User: The target is the protein-tyrosine-phosphatase-like N-terminal domain-containing protein from Demequina, possibly just one domain of it.

Target: MTLAPANGYDREAHPEHVERALVDAIDHLAEHFPEFERDEVARVVRHSYASLSRRAHVHQHLVTLAEHSAWQHLHDLRALEARAAKG

Starting antibody Fv: VH: QVQLVQSGAEVKKPGSSVKVSCKASGGDIEFLIIHWVRQAPGQGLEWMGGIFLSKGVADYNQRFKGRVTITADESTSTAYMELSSLRSEDTAVYYCARFDFEDPDDPGSGYWGQGTLVTVSS VL: DIVMTQTPLSLSVTPGQPASISCRSSQSVLRSSGVNSLHWYLQKPGQSPQLLIYFGSIRASGVPDRFSGSGSGTDFTLKISRVEAEDVGVYYCMQRLETPYTFGQGTKLEIK

In silico complex, binder last:
């Protein structure tokens, strides 16, 4: 679906579907970023979702967008930590 | 609402150092990564480095290797950028910025400080 | 380093007319997940930069729908369907795929 909400339908109104999607995103990112604890990855994903769900222009695929945004945050952190370790 | 407030303008001589502060108010420090970007007069934007405040880990653009130090004081939610061995071509506006766009306290846009003009002249 | 090249570097547009800005990267900024780590910023006169578009095509909160981003990999375009006076400033593309993070040279938009 595009950036606009679908007419008469909002999948984010079904909390158990959102929770399953968030857990899947967390698992996917934890696998991609194994240097971070799963709980840390989960906090970043849920923070990104909470932020997006409060925006005036709600996108129909909020969990997918939250995953992309969380990826970028973790990617920044990975880059900072790798360089700091080398010193 | 998250805000980044920077220290005031500075005039420096070549060979000296400058330390610019960036205080974050609002938001959750657990997620706070502060980046530093500079803009010479009439020029574009150049990334200098960044820091994750809660862990104090920093990375630097290799172009500034040996001259830039980025630090943080978690207790005051303040990041610092220090540039040493200043040259006239270091004259620029120095910005601190957040590049994330999922802040629950403010809708959607990246947040940049007001900028700090550093003028290096003999 | 990934070099970001914008064209044109300057454009002058009659209000109500469209504008188009190109950003080309020296390496693909497309992640294996299918997401482009490419963002657009606007710096209005006398102001700090502000986020306009992220991940190539997603409008930041509060950005009017006359702004759209498209492209993938190495070639990206920012379009303004109808330029308004408030759109003047310098537009920058930025990649965040790998450090050092880099910006295009900027495109100055003016009203004629």
């Amino acid at each position: 679906m595009t950036l606009a909400p679908a007419n008469g339908y909002d999948r984010e109104a079904h909390p158990e579907h959102v929770e399953r999607a968030l857990v899947d995103a967390i698992d996917h990112l934890a696998e991609h970023f194994p240097e971070f604890e799963r709980d840390e990855v989960a906090r970043v994903v849920r923070h990104s979702y909470a932020s997006l769900s409060r925006r005036a222009h709600v996108h129909q695929h909020l969990v997918t967008l939250a995953e992309h945004s969380a990826w970028q945050h973790l990617h920044d952190l990975r880059a900072l930590e790798a360089r700091a370790a080398k010193g | 609402q998250v805000q980044l407030v920077q220290s005031g303008a500075e005039v420096k001589k070549p060979g000296s150092s400058v330390k610019v502060s960036c205080k974050a108010s609002g938001g959750d420090i657990e997620f706070l990564i502060i980046h530093w970007v500079r803009q010479a007069p009439g020029q574009g934007l150049e990334w200098m480095g960044g820091i994750f405040l809660s862990k104090g880990v920093a990375d630097y653009n290799q172009r500034f290797k040996g001259r830039v130090t980025i630090t943080a004081d978690e207790s005051t939610s303040t990041a610092y950028m220090e540039l040493s061995s200043l040259r006239s071509e270091d004259t620029a506006v120095y910005y601190c910025a957040r590049f994330d766009f999922e802040d629950p306290d403010d809708p959607g846009s990246g947040y940049w400080g007001q900028g700090t003009l550093v003028t290096v002249s003999s | 380093d990934i070099v970001m090249t914008q064209t044109p570097l300057s454009l002058s547009v009659t209000p109500g007319q469209p504008a188009s800005i190109s950003c080309r990267s020296s390496q693909s900024v497309l992640r294996s997940s299918g997401v482009n780590s490419l963002h657009w910023y606007l710096q209005k006169p006398g102001q700090s930069p502000q986020l306009l578009i992220y991940f190539g095509s997603i409008r930041a909160s509060g950005v009017p729908d006359r702004f759209s981003g498209s492209g993938s990999g190495t070639d990206f375009t920012l379009k303004i369907s109808r330029v308004e006076a408030e759109d003047v400033g310098v537009y920058y593309c930025m990649q965040r795929l790998e450090t050092p993070y880099t910006f295009g040279q900027g495109t100055k938009l003016e009203i004629k």

Where does the antibody sit?

Expert: On a mostly helical surface. The heavy chain (HC) covers target residues from Glu40 to Leu52 and from Ser69 to Ala84. The light chain (LC) meets the target's Leu65 to Asp76 stretch and its loop residue Arg55. All structures and binding effects here are computed predictions, not measurements.

Binder residues carry HC or LC and are numbered sequentially along each chain; unlabelled residues are the target's. Each round is compared with the reference, the best design so far.

User: Is binding diminished in the LC I58Y variant?

Expert: No, it is predicted to be undiminished. In CDR-L2, isoleucine and tyrosine both rest against Leu65, suggesting that either can supply the nonpolar surface. The starting design remains the reference.

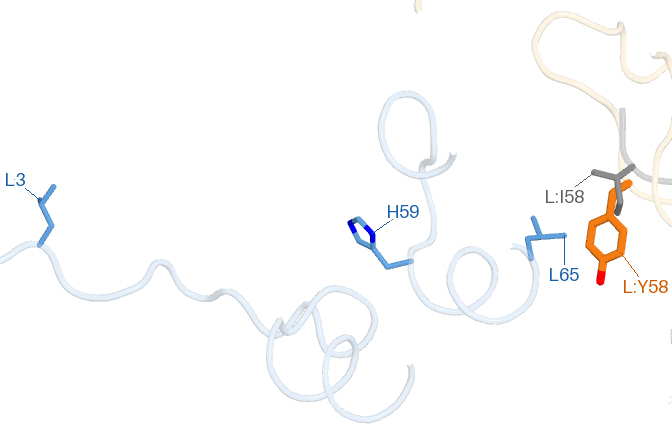
LC I58Y near target Leu3, His59 and Leu65, with the old side chain gray, the new one orange and target residues blue. Only one of the repeated predictions is pictured each time, with dashes for its possible hydrogen bonds; a bond that most other predictions lack is treated as absent in the text.

User: Would the antibody bind better or worse after HC E102K?

Expert: Far worse, by prediction, so the mutation is dropped. The CDR-H3 glutamate lies against Leu52, while the lysine variant cannot be placed reliably. A positive charge may be unwelcome near Arg54 and Arg55.

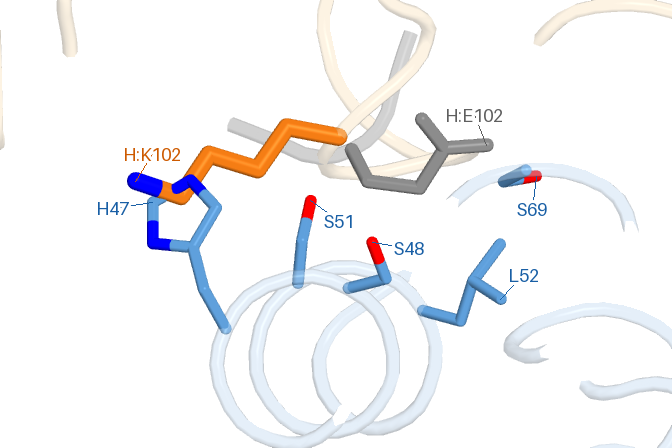
HC E102K laid onto the earlier pose, near target His47, Ser51 and Leu52.

User: Describe the predicted consequence of HC I51L/F52Y.

Expert: None. In CDR-H2, either residue at HC 51 only grazes Leu80, and either ring at HC 52 leans on Leu77. These conservative changes leave the reference in place.

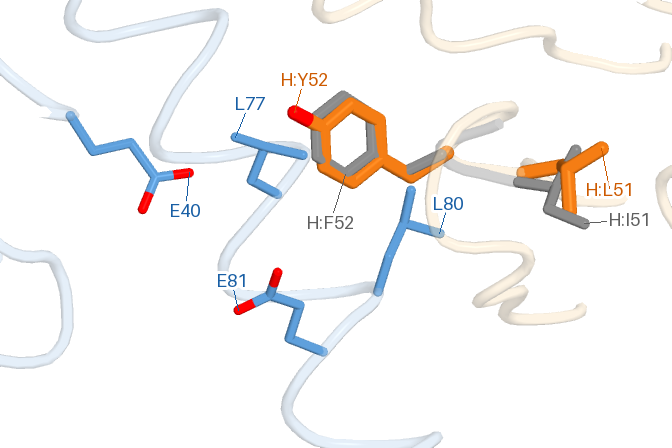
HC I51L/F52Y with target Glu40, Leu77, Leu80 and Glu81.

User: So if I introduce LC F55Y/A60Q, does binding go down?

Expert: Yes, predicted binding drops, and neither is kept. In CDR-L2, LC Phe55 sits against His68 and Ser69, while LC Ala60 just brushes Arg55. The added hydroxyl might fit poorly against the helix, but the variant's pose is uncertain and either mutation could be responsible.

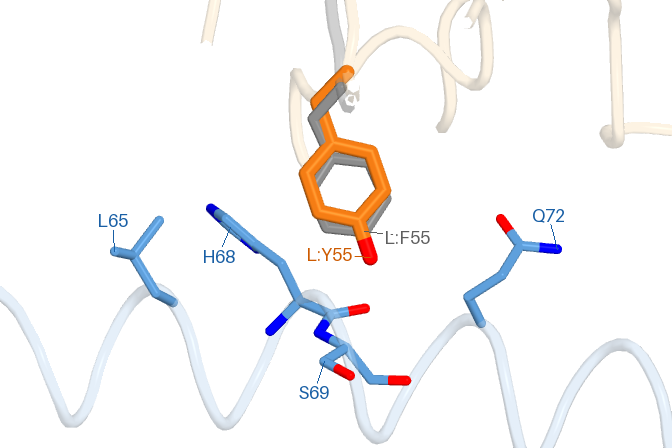
LC F55Y with target Leu65, His68, Ser69 and Gln72.

User: Is binding preserved, improved or reduced following HC D103E/LC S33D?

Expert: Improved, in the prediction, making this the new reference. In CDR-H3, HC Asp103 hardly reaches Ser51, whereas the longer glutamate lies against Arg55. In CDR-L1, LC Ser33 has no stable partner, but the aspartate meets Trp71. LC Arg31 also gains a hydrogen bond to the His68 backbone, and LC Tyr54 reaches Leu65. Extending an acid toward the basic loop plausibly helps, though neither mutation can be credited alone.

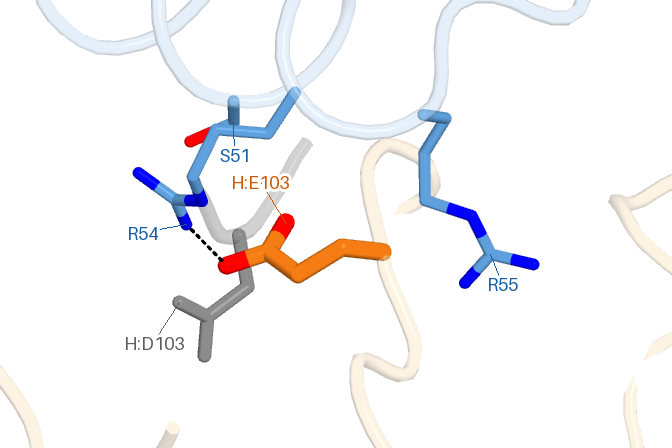
HC D103E with target Ser51, Arg54 and Arg55, the old binder laid onto the new pose.

User: Is binding diminished with LC R96K?

Expert: Yes, it is predicted to be greatly diminished, so arginine stays. In CDR-L3, LC Arg96 lies along Gln72, makes a backbone hydrogen bond with it and forms a salt bridge with Asp76. Lysine keeps the charge yet yields no dependable pose, suggesting that arginine's reach and flat guanidinium group matter.

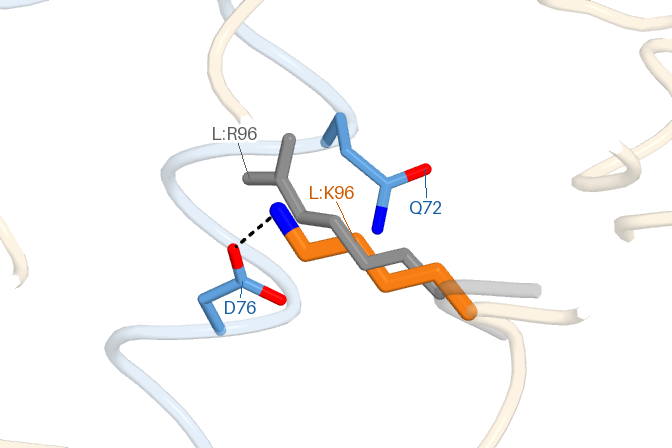
LC R96K with target Gln72 and Asp76.

User: Would binding be better or worse after HC F101P?

Expert: Better, as modelled, and it joins the reference. The CDR-H3 phenylalanine by now rests on Gln72; proline meets Leu52 instead. HC Glu102 gains a salt bridge with Arg54, and HC Asp100 gains a hydrogen bond to His73, although it also approaches the like-charged Asp76. Removing the ring may let the loop settle more favorably.

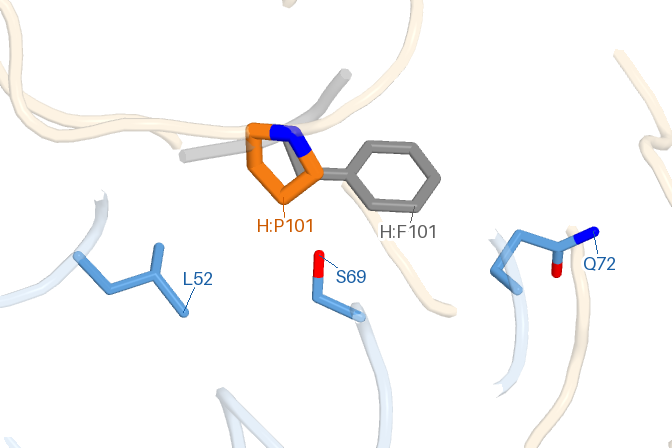
HC F101P with target Leu52, Ser69 and Gln72.

User: What is the expected effect of HC F31H?

Expert: Decline. Both rings in CDR-H1 contact Arg43, Val44 and His47, and HC Val57 even gains contact with Leu80, so the contacts do not explain it. Perhaps the more polar histidine suits this patch less well. Phenylalanine stays.

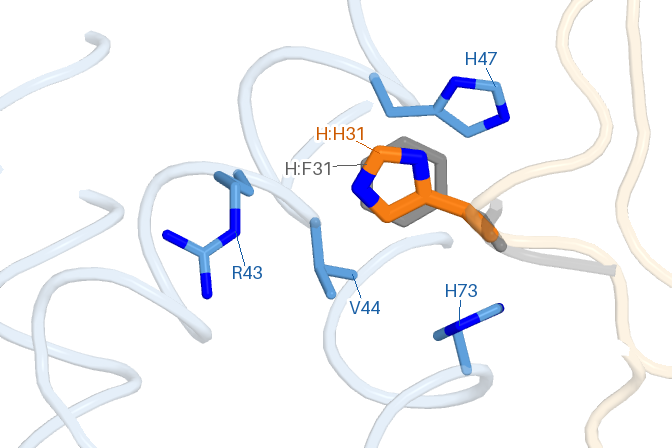
HC F31H with target Arg43, Val44, His47 and His73.

User: If I introduce LC S57G, does binding go down?

Expert: No, it is expected to hold steady. Neither residue at this CDR-L2 position engages the target consistently, and the reference is unchanged.

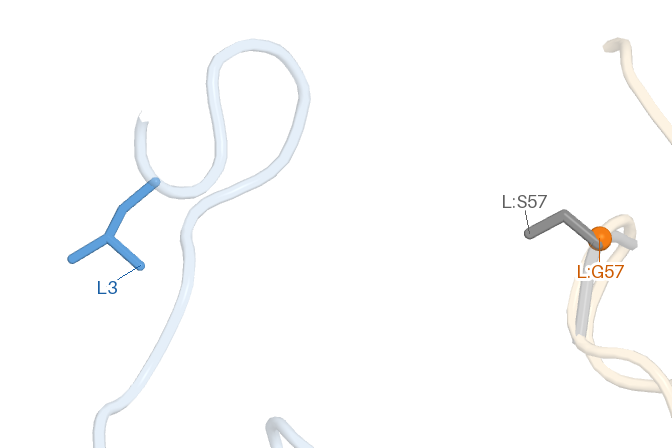
LC S57G with target Leu3.

User: Is binding preserved, improved or reduced following HC E102D/LC T99P?

Expert: Reduced, by prediction, so both are set aside. The shorter CDR-H3 acid keeps the Ser51 contact and Arg54 salt bridge, and the CDR-L3 proline presses on Ala79, which threonine only skims. HC Asp28 gains contact with His47, as do HC Ile33 and HC Val57 with Leu80, but HC Glu103 loses its packing against Arg54. That loss or a stiffened CDR-L3 might be the cost; the two mutations cannot be separated.

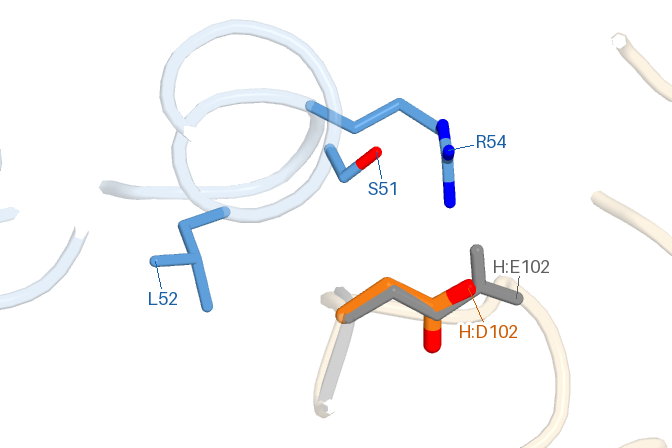
HC E102D with target Ser51, Leu52 and Arg54.

User: Is binding diminished in the LC L30G variant?

Expert: No, computed binding is about the same, and the reference stands. Neither CDR-L1 residue holds a lasting target contact. LC Asp33 loses touch with Trp71, which hints that this contact is dispensable.

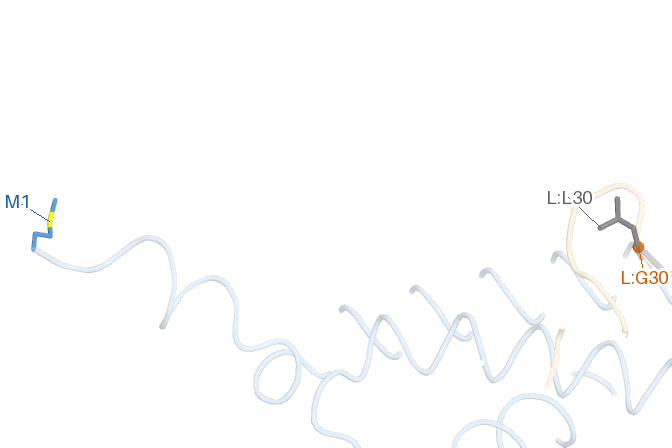
LC L30G with target Met1.

User: Would it bind better or worse after HC F52A?

Expert: Better, the prediction says, and this becomes the reference. The CDR-H2 ring rests on Leu77, while alanine scarcely reaches Leu77 or Leu80. Elsewhere, HC Val57 gains packing with Leu80, HC Glu30 with Arg43, and HC Gln1 hydrogen bonds to Arg54. Since tyrosine behaves like phenylalanine in the earlier pair, a bulky ring here may hinder the surrounding fit.

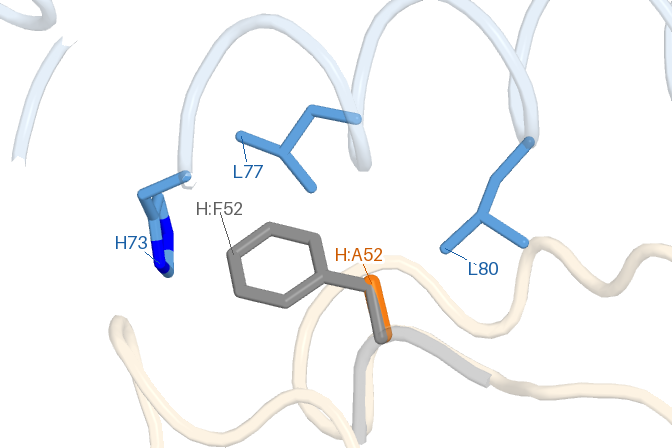
HC F52A with target His73, Leu77 and Leu80.

User: Give me a verdict on the modelled consequence of LC S37W.

Expert: Decline. The CDR-L1 serine hydrogen bonds to Gln72. Tryptophan trades that bond for contact with Trp71, Gln72 and His75, and the antibody shifts. HC Asp28 reaches His47, HC Ile33 meets Asp76 and HC Glu103 forms a salt bridge with Arg55. However, HC Gln1 loses its bond to Arg54, HC Glu30 its packing with Arg43, and HC Val57 its contact with Ala84. The bulk seems to displace a better arrangement, so serine stays.

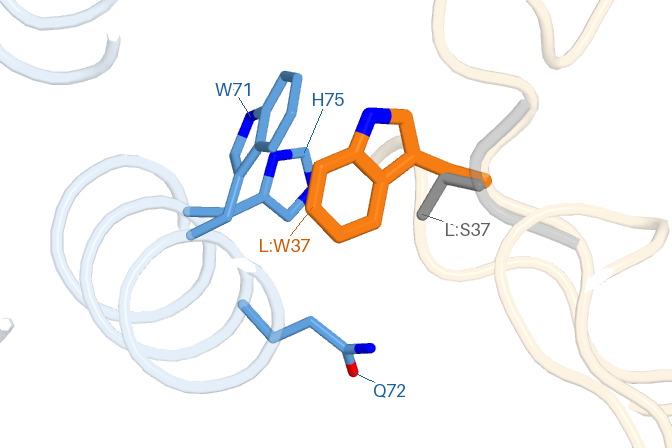
LC S37W with target Trp71, Gln72 and His75, the old binder laid onto the new pose.

User: So with HC I51V, does binding go down?

Expert: No, predicted binding holds, as does the reference. Valine, like isoleucine and leucine at this CDR-H2 position, only grazes Leu80. LC Arg31 gains a hydrogen bond to Gln72, while HC Gln1 loses its bond to Arg54.

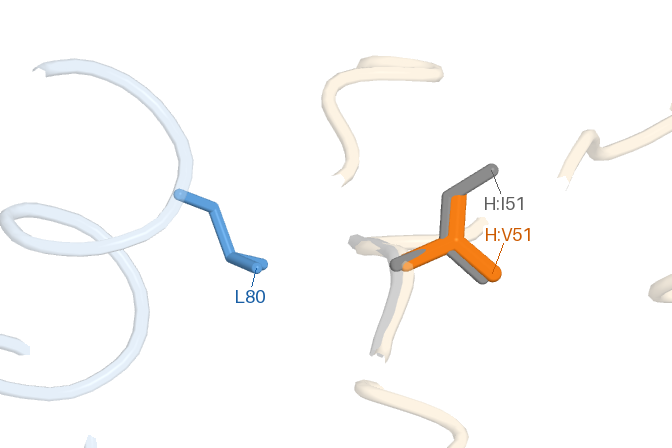
HC I51V with target Leu80.

User: Is binding preserved, improved or reduced following HC P101I?

Expert: Preserved, as computed, and proline is retained. It sits against Leu52, whereas isoleucine only brushes Leu52 and Ser69. HC Glu103 trades a backbone hydrogen bond with Arg54 for contact with Arg55, and Gln72 loses LC Phe55 but gains LC Arg31, among other adjustments. The earlier gain at this CDR-H3 position therefore probably reflects losing phenylalanine more than acquiring proline's rigidity.

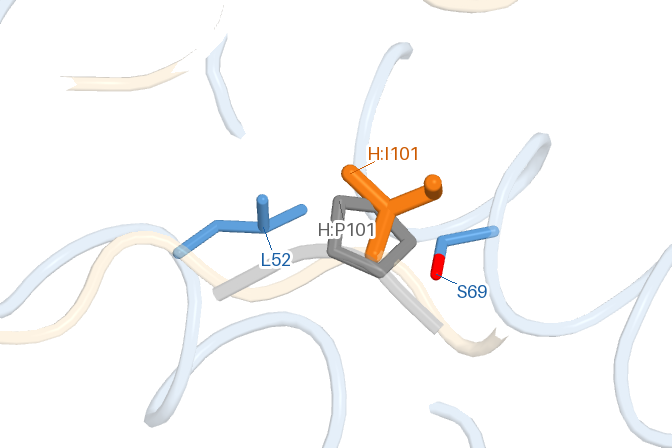
HC P101I with target Leu52 and Ser69.

User: Is binding diminished with LC S32D?

Expert: No, it is predicted to be similar, so the mutation is not adopted. The CDR-L1 serine lies at the fringe of His32 and Trp71. Aspartate contacts His32 and hydrogen bonds to it, while HC Gln1 loses its bond to Arg54. An added bond at the rim may only repay the cost of displacing water.

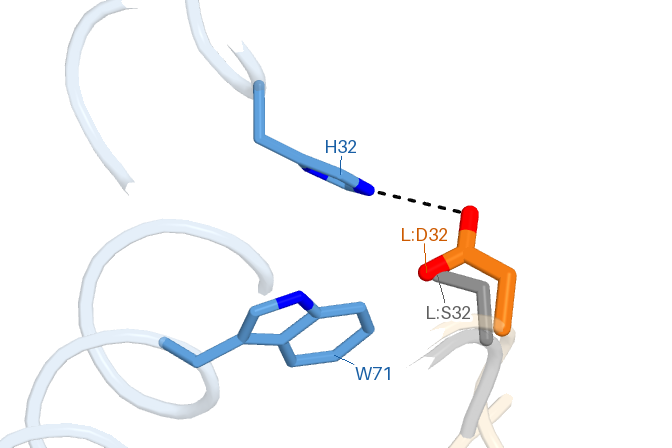
LC S32D with target His32 and Trp71.

User: Which design is best overall?

Expert: The one carrying HC F52A/F101P/D103E and LC S33D. It is predicted to bind far better than the start, with a confidently modelled interface.

Its sequence: VH: QVQLVQSGAEVKKPGSSVKVSCKASGGDIEFLIIHWVRQAPGQGLEWMGGIALSKGVADYNQRFKGRVTITADESTSTAYMELSSLRSEDTAVYYCARFDPEEPDDPGSGYWGQGTLVTVSS VL: DIVMTQTPLSLSVTPGQPASISCRSSQSVLRSDGVNSLHWYLQKPGQSPQLLIYFGSIRASGVPDRFSGSGSGTDFTLKISRVEAEDVGVYYCMQRLETPYTFGQGTKLEIK

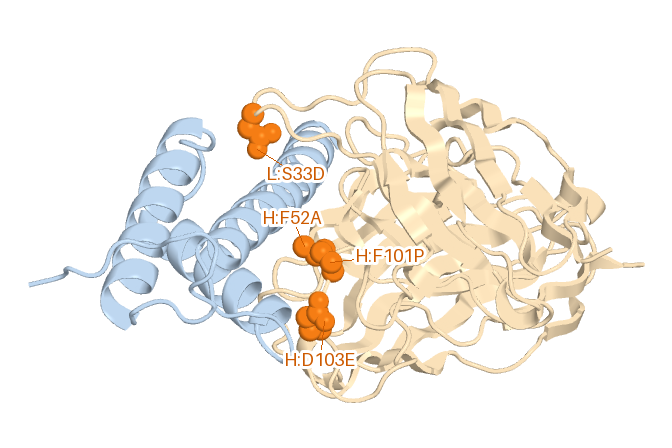
The whole final complex, with the target pale blue, the binder pale orange and side chains that differ from the start as orange spheres.

User: What does this target want from a binder?

Expert: The predictions favor arginine at LC 96 against Gln72 and Asp76, a small hydrogen-bonding serine at LC 37, and phenylalanine at HC 31 against Arg43, Val44 and His47. They favor an acidic CDR-H3 beside Arg54 and Arg55. Glutamate over aspartate at HC 102 and HC 103 rests on paired mutations, as do the preferences for LC Asp33 and LC Phe55. The modelled salt bridges from HC Glu30, HC Lys55 and HC Asp59 persist but are untested.

Less bulk is favored at HC 52, with alanine, and at HC 101, with proline or isoleucine. The predictions argue against aromatic rings at those two positions, lysine at HC 102 or LC 96, histidine at HC 31, and tryptophan at LC 37, even though it touches more of the target.